# Fitting a minibinder to a metallo-beta-lactamase domain

The surface this binder covers is an exposed beta strand, a neighbouring helix and nearby loops on a metallo-beta-lactamase domain-containing protein from Planctobacterium marinum. All structures and binding outcomes here are computed predictions, not measurements.

Target: MGDKWVSSYLVKTSEGLIVIDTLEYPWSQWIASNISGLGFDITDITLILITHGHSDHASGAGWLQVQSGAEVLMTIESHKVLNQWLQKADNASVPLPQNIKYLQDNDVIKRGDTTMKVISTPGHTDGAISIALDVFDNNTPYRALIFGGVGTNFQSLALAKFYQESVLKLRRLHEQRPFDVNLANHPHRAQLFARKQHKSGTNPYIDRTGFGEFLKQIENMGKLKFRELNQKAKIGESQ

Starting binder (81 residues): MIREKEVDISGRRFRLSYSPDFRAAMIVTRLRDNPIIYIFFEANGFKNDDGPELYRFVRKRLPDLSDDDARRLADELLRLV

Backbone model:
């Protein structure tokens, strides 16, 4: 297996903890161990939020739910993607999350002093979402996006169309109320910060112009993938 | 099995861990100056002696570290491998 850089997130709120993506089972034990090591109680996790149904983001949710008692939230499409992965023989023993609450576009998730907005951004997978929330630098709020699926490693023209539509949607949202912080969760596509020289004394996570450049980059990636798949389909028809 | 430690580098705390079973490493830290978000950065597929890849991982995920601090963090992570 090649390099795979995945991010998961813990959000501290005044009314408990939110985990966003769970890594792959059994890595959820690692998340729990690190949460305890940070000084938190695992039973303070009240929400487990899944950005998309690939196993490296979703397959730890069931185990972590048992340990914490948390609600598990994902789209119905992401649940289907996870279930397809579980049907493979090697994965049959992985605990499934129970009593999943299904997310929809524009849902607002509130815990105490923290508000998150769900943005449907399918393409990487069916049902992928992104999460918008405020983050802070010296008490100044900045708008962050956790982009729930930046890669174009799908093989479906339908997903390629969804990807392009999702990027257009994010561009319109960015034009209306800019995103300042890019917290994309596929590490091989999170190189945006590493491409820019870090200036001393600045916070490199805050880069509104860089977010706009990121959107142009993923727009181009989506167009190229669509053309690749469309060309493969035409070659198959002539053979 | 999981090997882990905490390090302080230039006033910032990091939790580092490595799983030999999955050949995977994890860095956990709070975003700089952010009071509410911790990020769990995971990378897999490491070879035991892949210091340059660990440094690249650190650089790409923690761009606000100086070159020296990024090398120190990657070295501490490599010692768990």
């Amino acid at each position: 297996m090649g390099d795979k850089w995945v991010s998961s997130y813990l959000v501290k709120t005044s009314e408990g903890l939110i985990v966003i993506d769970t890594l792959e089972y059994p890595w959820s034990q690692w998340i729990a161990s690190n949460i305890s090591g940070l000084g938190f109680d695992i039973t303070d996790i009240t929400l487990i939020l899944i950005t998309h149904g690939h196993s490296d983001h979703a397959s730890g949710a069931g185990w972590l739910q048992v340990q914490s008692g948390a609600e598990v939230l994902m789209t119905i499409e992401s649940h289907k993607v996870l279930n397809q992965w579980l049907q493979k023989a090697d994965n049959a023993s992985v605990p499934l999350p129970q009593n999943i609450k299904y997310l929809q576009d524009n849902d607002v998730i509130k815990r105490g002093d923290t508000t998150m907005k769900v943005i449907s951004t399918p393409g990487h997978t069916d049902g992928a979402i992104s999460i918008a929330l405020d983050v802070f630098d010296n008490n100044t709020p900045y708008r962050a996006l956790i982009f729930g699926g930046v890669g174009t490693n799908f093989q479906s023209l339908a997903l390629a169309k969804f990807y392009q539509e999702s990027v257009l949607k994010l561009r319109r949202l960015h034009e209306q109320r800019p995103f300042d912080v890019n917290l994309a969760n596929h590490p091989h596509r999170a190189q945006l910060f590493a491409r820019k020289q870090h200036k001393s004394g600045t916070n490199p996570y805050i880069d509104r112009t860089g977010f706009g450049e990121f959107l142009k980059q993923i727009e181009n990636m989506g167009k190229l993938k669509f053309r690749e798949l469309n060309q493969k389909a035409k070659i198959g028809e002539s053979q | 099995m999981i090997r882990e430690k905490e390090v302080d580098i230039s006033g910032r705390r990091f939790r580092l861990s490595y799983s030999p079973d999955f050949r995977a490493a994890m860095i956990v830290t709070r975003l700089r100056d952010n009071p509410i978000i911790y990020i769990f950065f995971e990378a897999n597929g490491f070879k035991n002696d892949d210091g340059p890849e660990l440094y690249r991982f650190v650089r790409k995920r923690l761009p606000d570290l100086s070159d020296d601090d990024a090398r120190r963090l990657a070295d501490e992570l490599l010692r768990l491998v």

Initially, the binder's fourth strand pairs with the target's strand at Val6, Ser8 and Leu10, while its sheet covers the target's helix around Trp27, Trp30 and Asn34. Each candidate carries replacements in the incumbent, the best binder so far, and is compared with it.

## Tyr38→Lys

Q: After Tyr38→Lys, is the binder predicted to bind more or less avidly?

A: Less avidly, so the incumbent stays. Tyrosine, in the fourth strand, pairs its backbone with target Leu10 and packs against target Leu10, Leu38 and Phe40. Lysine holds no lasting contact, probably because its charged tip suits this greasy patch poorly.

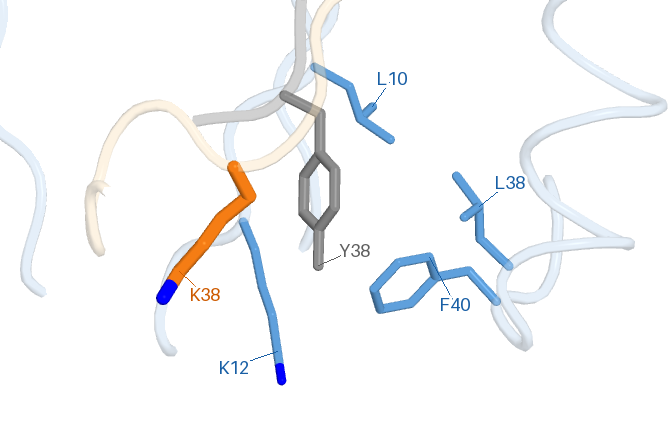
Tyr38→Lys beside target Leu10, Leu38 and Phe40, with the old side chain gray, the new orange and target residues blue. Dashes in these pictures mark polar contacts in a single prediction; some don't hold up in repeat predictions, and the text doesn't count them.

## Ile39→Met

Q: Would you keep the Ile39→Met candidate or drop it?

A: Keep it as the new incumbent; predicted binding improves. Both fourth-strand side chains rest on target Tyr9, but binder Ile37 now does too. Flexible, unbranched methionine may let the strand settle closer.

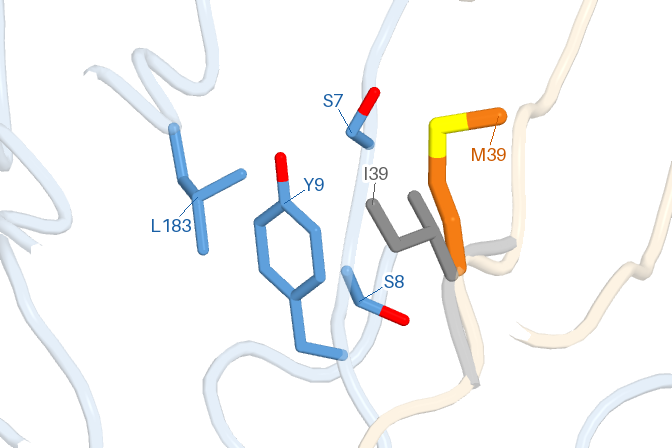
Ile39→Met near target Tyr9.

## Pro63→Phe

Q: Is this binder improved by Pro63→Phe?

A: It appears not; modelled binding worsens. The loop proline only grazes target Phe193, whereas phenylalanine lies against target Ala190 and Gln191. That added contact leaves the decline unexplained.

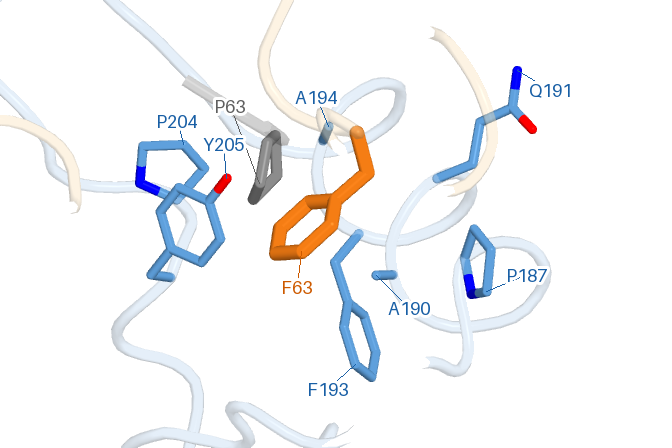
Pro63→Phe near target Ala190, Gln191 and Phe193.

## Ser17→Pro

Q: Does Ser17→Pro make predicted binding more or less avid?

A: Far less avid. Serine, in the second strand, brushes target Trp30 and Asn34; with proline, the binder cannot be placed reliably. Lacking a backbone NH, proline probably disrupts the binder's sheet.

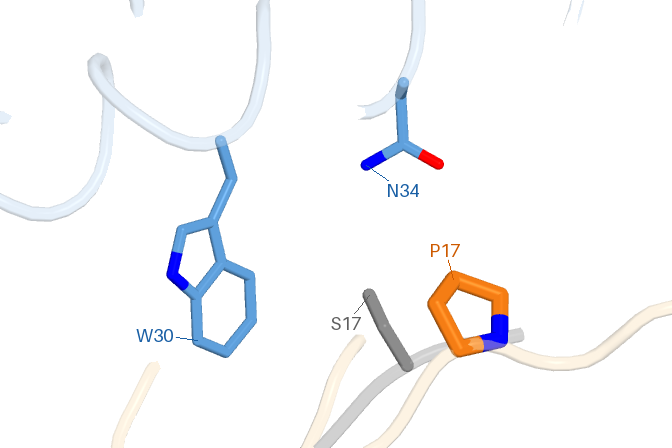
Ser17→Pro near target Trp30 and Asn34, with the candidate overlaid on the earlier pose.

## Asn34→Ser

Q: Should the Asn34→Ser candidate be kept or dropped?

A: Drop it; predicted binding suffers. The binder's loop asparagine skims target Val135 and Phe136, serine only the latter. Despite new packing nearby, backbone bonds to target Lys12 and Leu10 disappear, suggesting that this loop positions the pairing strand.

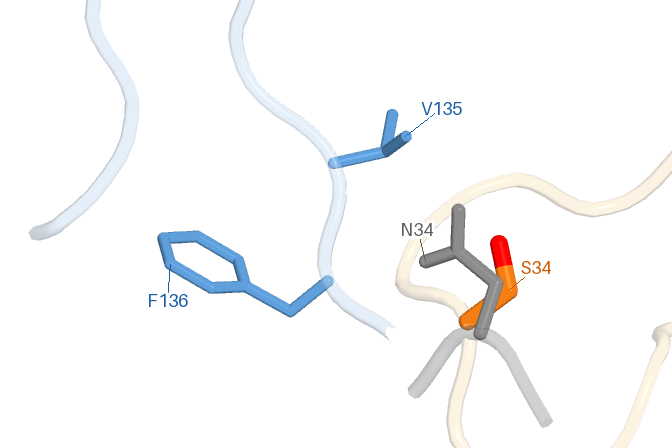
Binder Asn34→Ser near target Val135 and Phe136.

## Phe22→Asn

Q: Does Phe22→Asn improve this binder?

A: It appears so in the prediction, making this the incumbent. Both loop residues lean on target Trp27, so a large ring seems unnecessary here. Binder Ile27 gains packing on target Trp5, perhaps because asparagine lets the loop reseat the following strand.

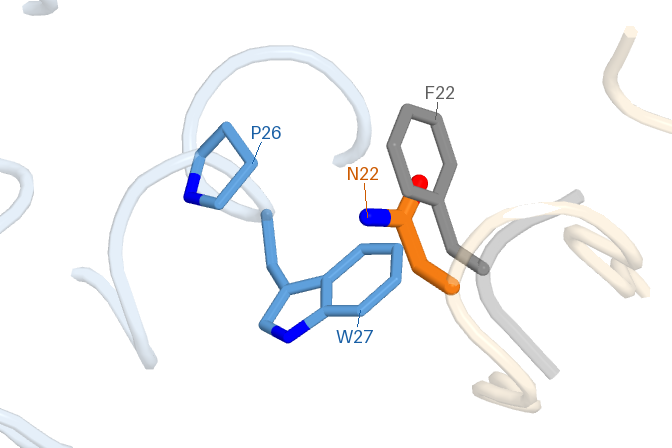
Phe22→Asn beside target Pro26 and Trp27.

## Asn22→Ser + Met39→Phe

Q: With Asn22→Ser + Met39→Phe, should we expect more or less avid binding?

A: Much less avid, by prediction. Serine still meets target Trp27, but phenylalanine loses methionine's packing on target Tyr9. The binder shifts, and its Ile27 and Phe41 leave target Trp5. The rigid ring may fit badly, though neither replacement is tested alone.

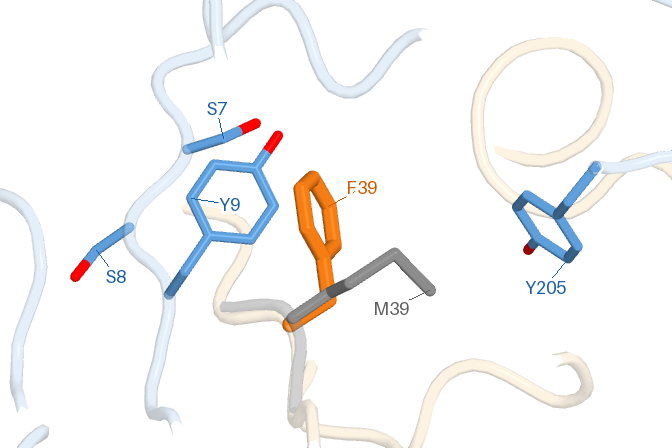
Met39→Phe near target Ser7, Ser8 and Tyr9.

## Ser17→Thr + Glu42→Phe

Q: Would you keep or drop Ser17→Thr + Glu42→Phe?

A: Keep it; computed binding improves, and the pair enters the incumbent. Threonine, well suited to strands, retains serine's packing on target Trp30 and adds a hydrogen bond to target Asn34. Phenylalanine preserves the backbone bond to target Val6 and packing on target Leu23 and Trp27, trading glutamate's hydrogen bond to Trp27 for contact with Trp30. Binder Arg15 also gains a bond to the backbone of target Gly37. Either replacement, or both, could be responsible.

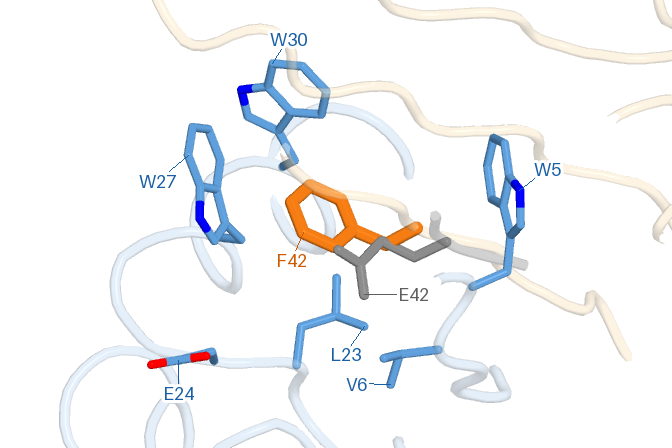
Glu42→Phe among target Leu23, Trp27 and Trp30.

## Arg15→Lys + Arg32→Met

Q: Is the binder improved by Arg15→Lys + Arg32→Met?

A: It appears not; predicted binding hardly changes, and the incumbent stays. In the second strand, lysine keeps arginine's hydrogen bond to target Asn34 but loses target Gly37 and Leu38. In the third, methionine keeps target Val135 and adds Leu183. Loss and gain may cancel.

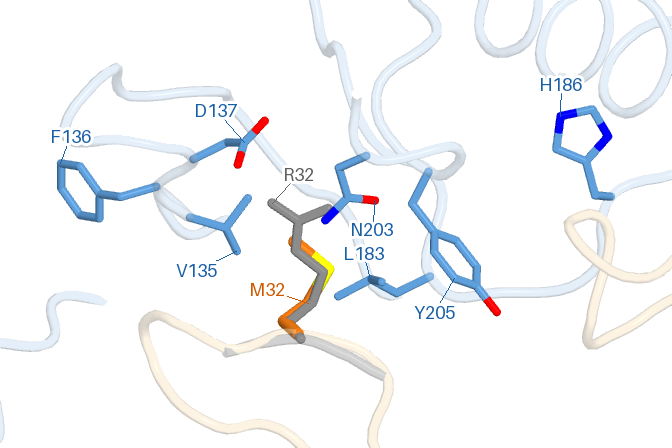
Arg32→Met near target Val135 and Leu183.

## Phe41→Leu

Q: After Phe41→Leu, is modelled binding more or less avid?

A: Less avid. The fourth-strand phenylalanine packs on target Trp5, while leucine merely brushes target Val6 and Ser7. Binder Ile27 also loses Trp5, so the ring seems to support a nonpolar cluster around this tryptophan.

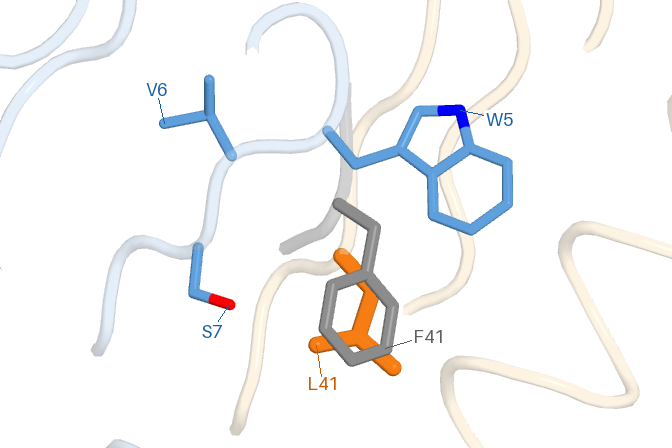
Phe41→Leu near target Trp5, Val6 and Ser7.

## Asn44→Asp + Leu54→Asn

Q: Is Asn44→Asp + Leu54→Asn one to keep or drop?

A: Drop it; predicted binding suffers greatly. Aspartate turns a glancing contact at the fourth strand's end into a backbone bond with target Lys4. In the first helix, however, asparagine gives up leucine's packing on target Trp5, which binder Ile27 also loses. Putting a polar group in that cluster is a plausible cause, though not isolated.

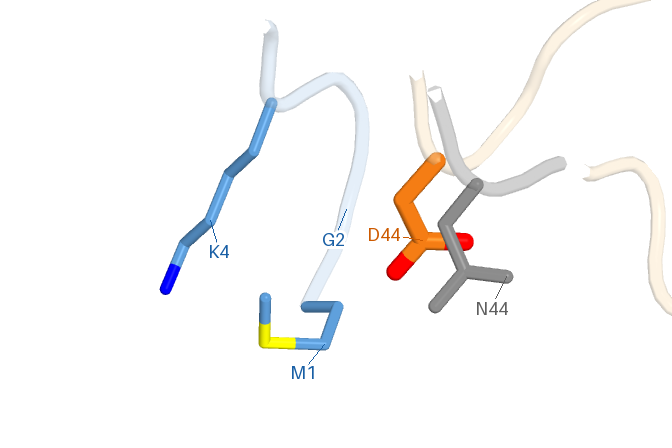
Asn44→Asp near target Lys4, with the old binder overlaid on the new pose.

## Phe41→Tyr

Q: Does Phe41→Tyr make a better binder?

A: It appears not; computed binding worsens sharply. Tyrosine abandons target Trp5 for target Val6, Leu23, Trp27 and Trp30, the partners of binder Phe42. Binder Ile37 now pairs with target Leu10, suggesting that the strand slips by one residue. The hydroxyl may be unwelcome where phenylalanine sits.

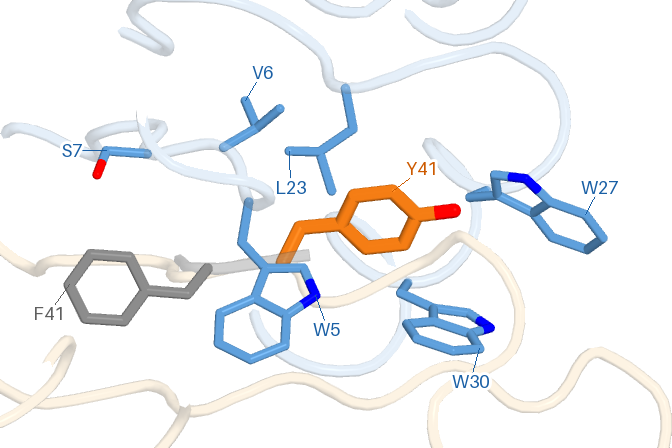
Phe41→Tyr with target Trp5, Val6, Trp27 and Trp30.

## Phe42→Pro + Asn44→Lys

Q: After Phe42→Pro + Asn44→Lys, is binding predicted to be more or less avid?

A: Far less avid. Proline touches target Val6 and Leu23 but loses the backbone bond to Val6 and packing on target Trp27 and Trp30. Lysine settles on Trp27, which asparagine only grazes. Proline's missing NH is a likely cause, but lysine may contribute.

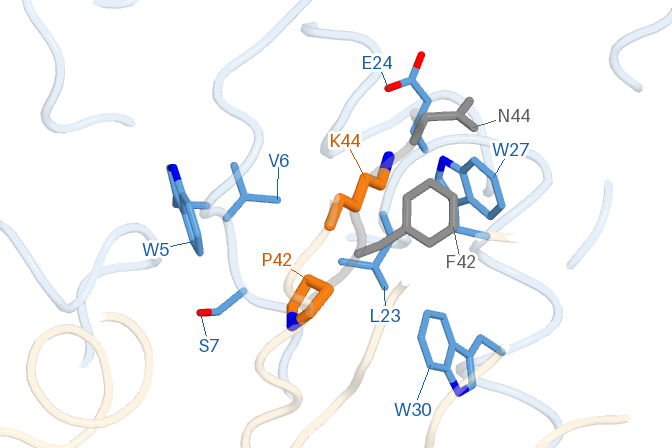
Phe42→Pro + Asn44→Lys near target Val6, Leu23, Trp27 and Trp30.

## Arg15→Glu

Q: Would you keep the Arg15→Glu candidate or drop it?

A: Drop it; modelled binding falls steeply. Arginine hydrogen-bonds to target Asn34 and Gly37 and packs on target Leu38; glutamate scarcely reaches them. Binder Phe40 also loses target Ile31 and Ile35. This end of the helix seems to favor a long, positive hydrogen-bond donor.

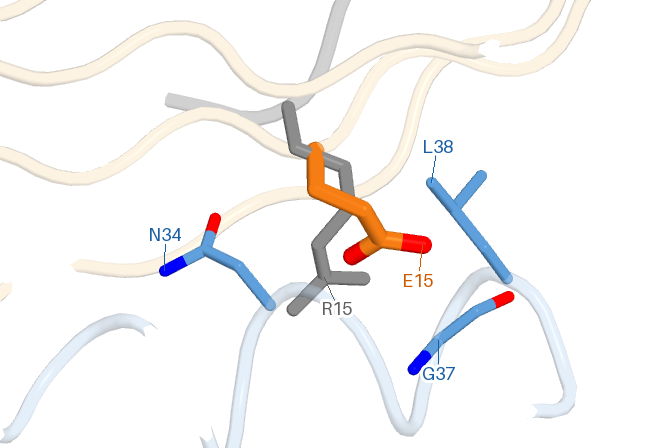
Arg15→Glu near target Asn34, Gly37 and Leu38.

## Glu6→Arg

Q: Is this binder improved by Glu6→Arg?

A: It appears not; predicted binding is far worse. The first-strand glutamate only skims target Gly37, whereas arginine bonds to its backbone. Binder Arg15 loses that same bond, and the pose shifts. The two arginines may compete for one site.

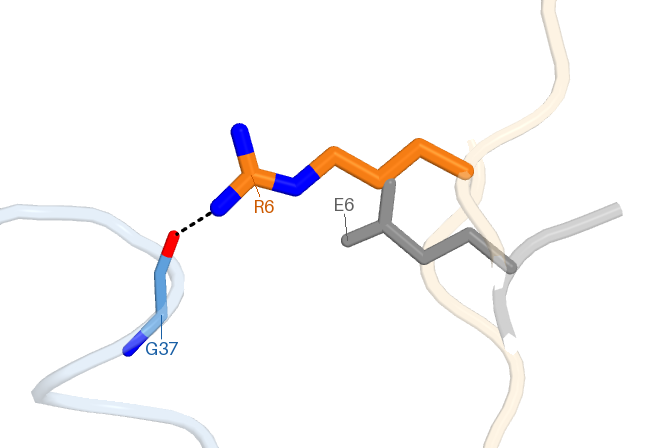
Glu6→Arg near target Gly37.

## Phe40→Tyr

Q: Does Phe40→Tyr leave computed binding more or less avid?

A: Less avid. Tyrosine keeps the backbone bond to target Ser8 and adds a hydrogen bond to target Asn34, but loses packing on target Ile31 and Ile35. Binder Arg15 also leaves target Gly37 and Leu38. The hydroxyl probably draws the ring from its nonpolar seat.

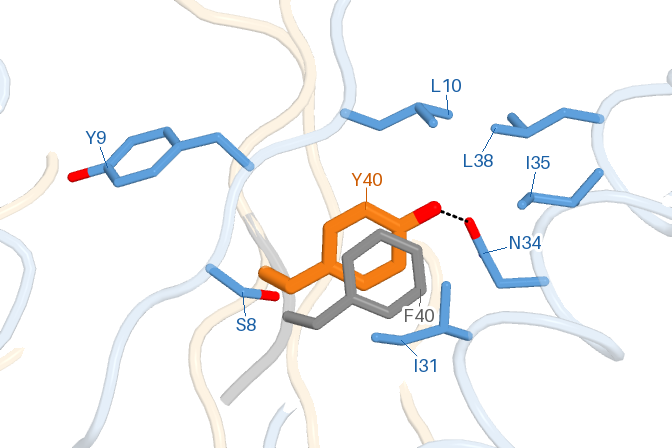
Binder Phe40→Tyr among target Ser8, Ile31, Asn34 and Ile35.

## Ile27→Leu

Q: Should Ile27→Leu be kept or dropped?

A: Drop it; predicted binding suffers. Isoleucine, in the third strand, packs on target Trp5; leucine makes no stable contact, and binder Leu77 loses Trp5 too. The two are isomers, so shape probably matters here.

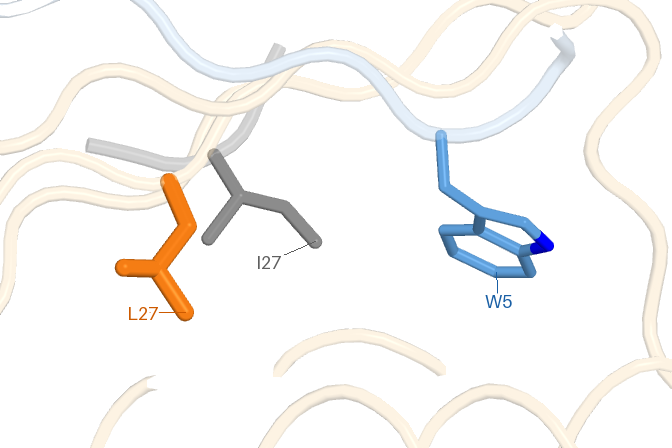
Ile27→Leu beside target Trp5.

## The overall best design

The final incumbent carries Ser17→Thr + Phe22→Asn + Ile39→Met + Glu42→Phe. It is predicted to bind far better than the starting binder, with a confidently modelled interface.

Final binder: MIREKEVDISGRRFRLTYSPDNRAAMIVTRLRDNPIIYMFFFANGFKNDDGPELYRFVRKRLPDLSDDDARRLADELLRLV

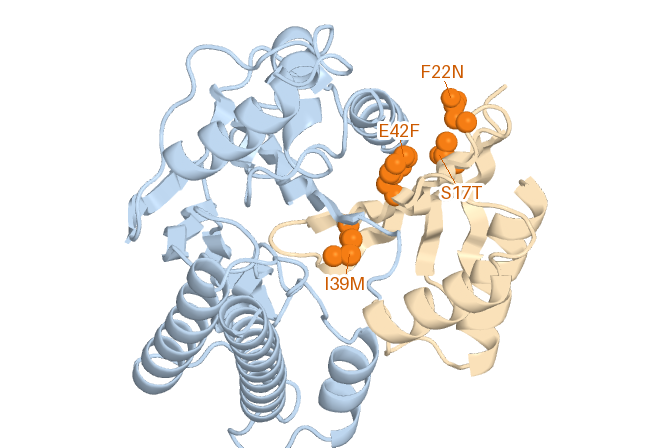
The whole final complex, with the target pale blue, the binder pale orange and side chains differing from the start as orange spheres.

## What this target wants from a binder

The predictions favor a strand that stays in register, with binder positions 36, 38, 40 and 42 backbone-bonded to target Lys12, Leu10, Ser8 and Val6. Facing the target's helix, they favor aromatic rings: Tyr38 on target Leu10, Leu38 and Phe40, binder Phe40 against target Ile31 and Ile35, and possibly Phe42 by target Trp27 and Trp30.

On the other face, they favor flexible Met39 on target Tyr9 and a closely fitted nonpolar cluster, including binder Ile27, Phe41 and probably Leu54, around target Trp5. Binder Arg15 and Thr17 supply hydrogen bonds to the helix, and asparagine is preferred in the binder's loops at 22 and 34.

The predictions disfavor proline in the contacting strands, hydroxyls on the rings at binder positions 40 and 41, lysine at 38, glutamate at 15, arginine at 6 and phenylalanine at 63. A new contact tends not to pay when it displaces established packing or strand pairing.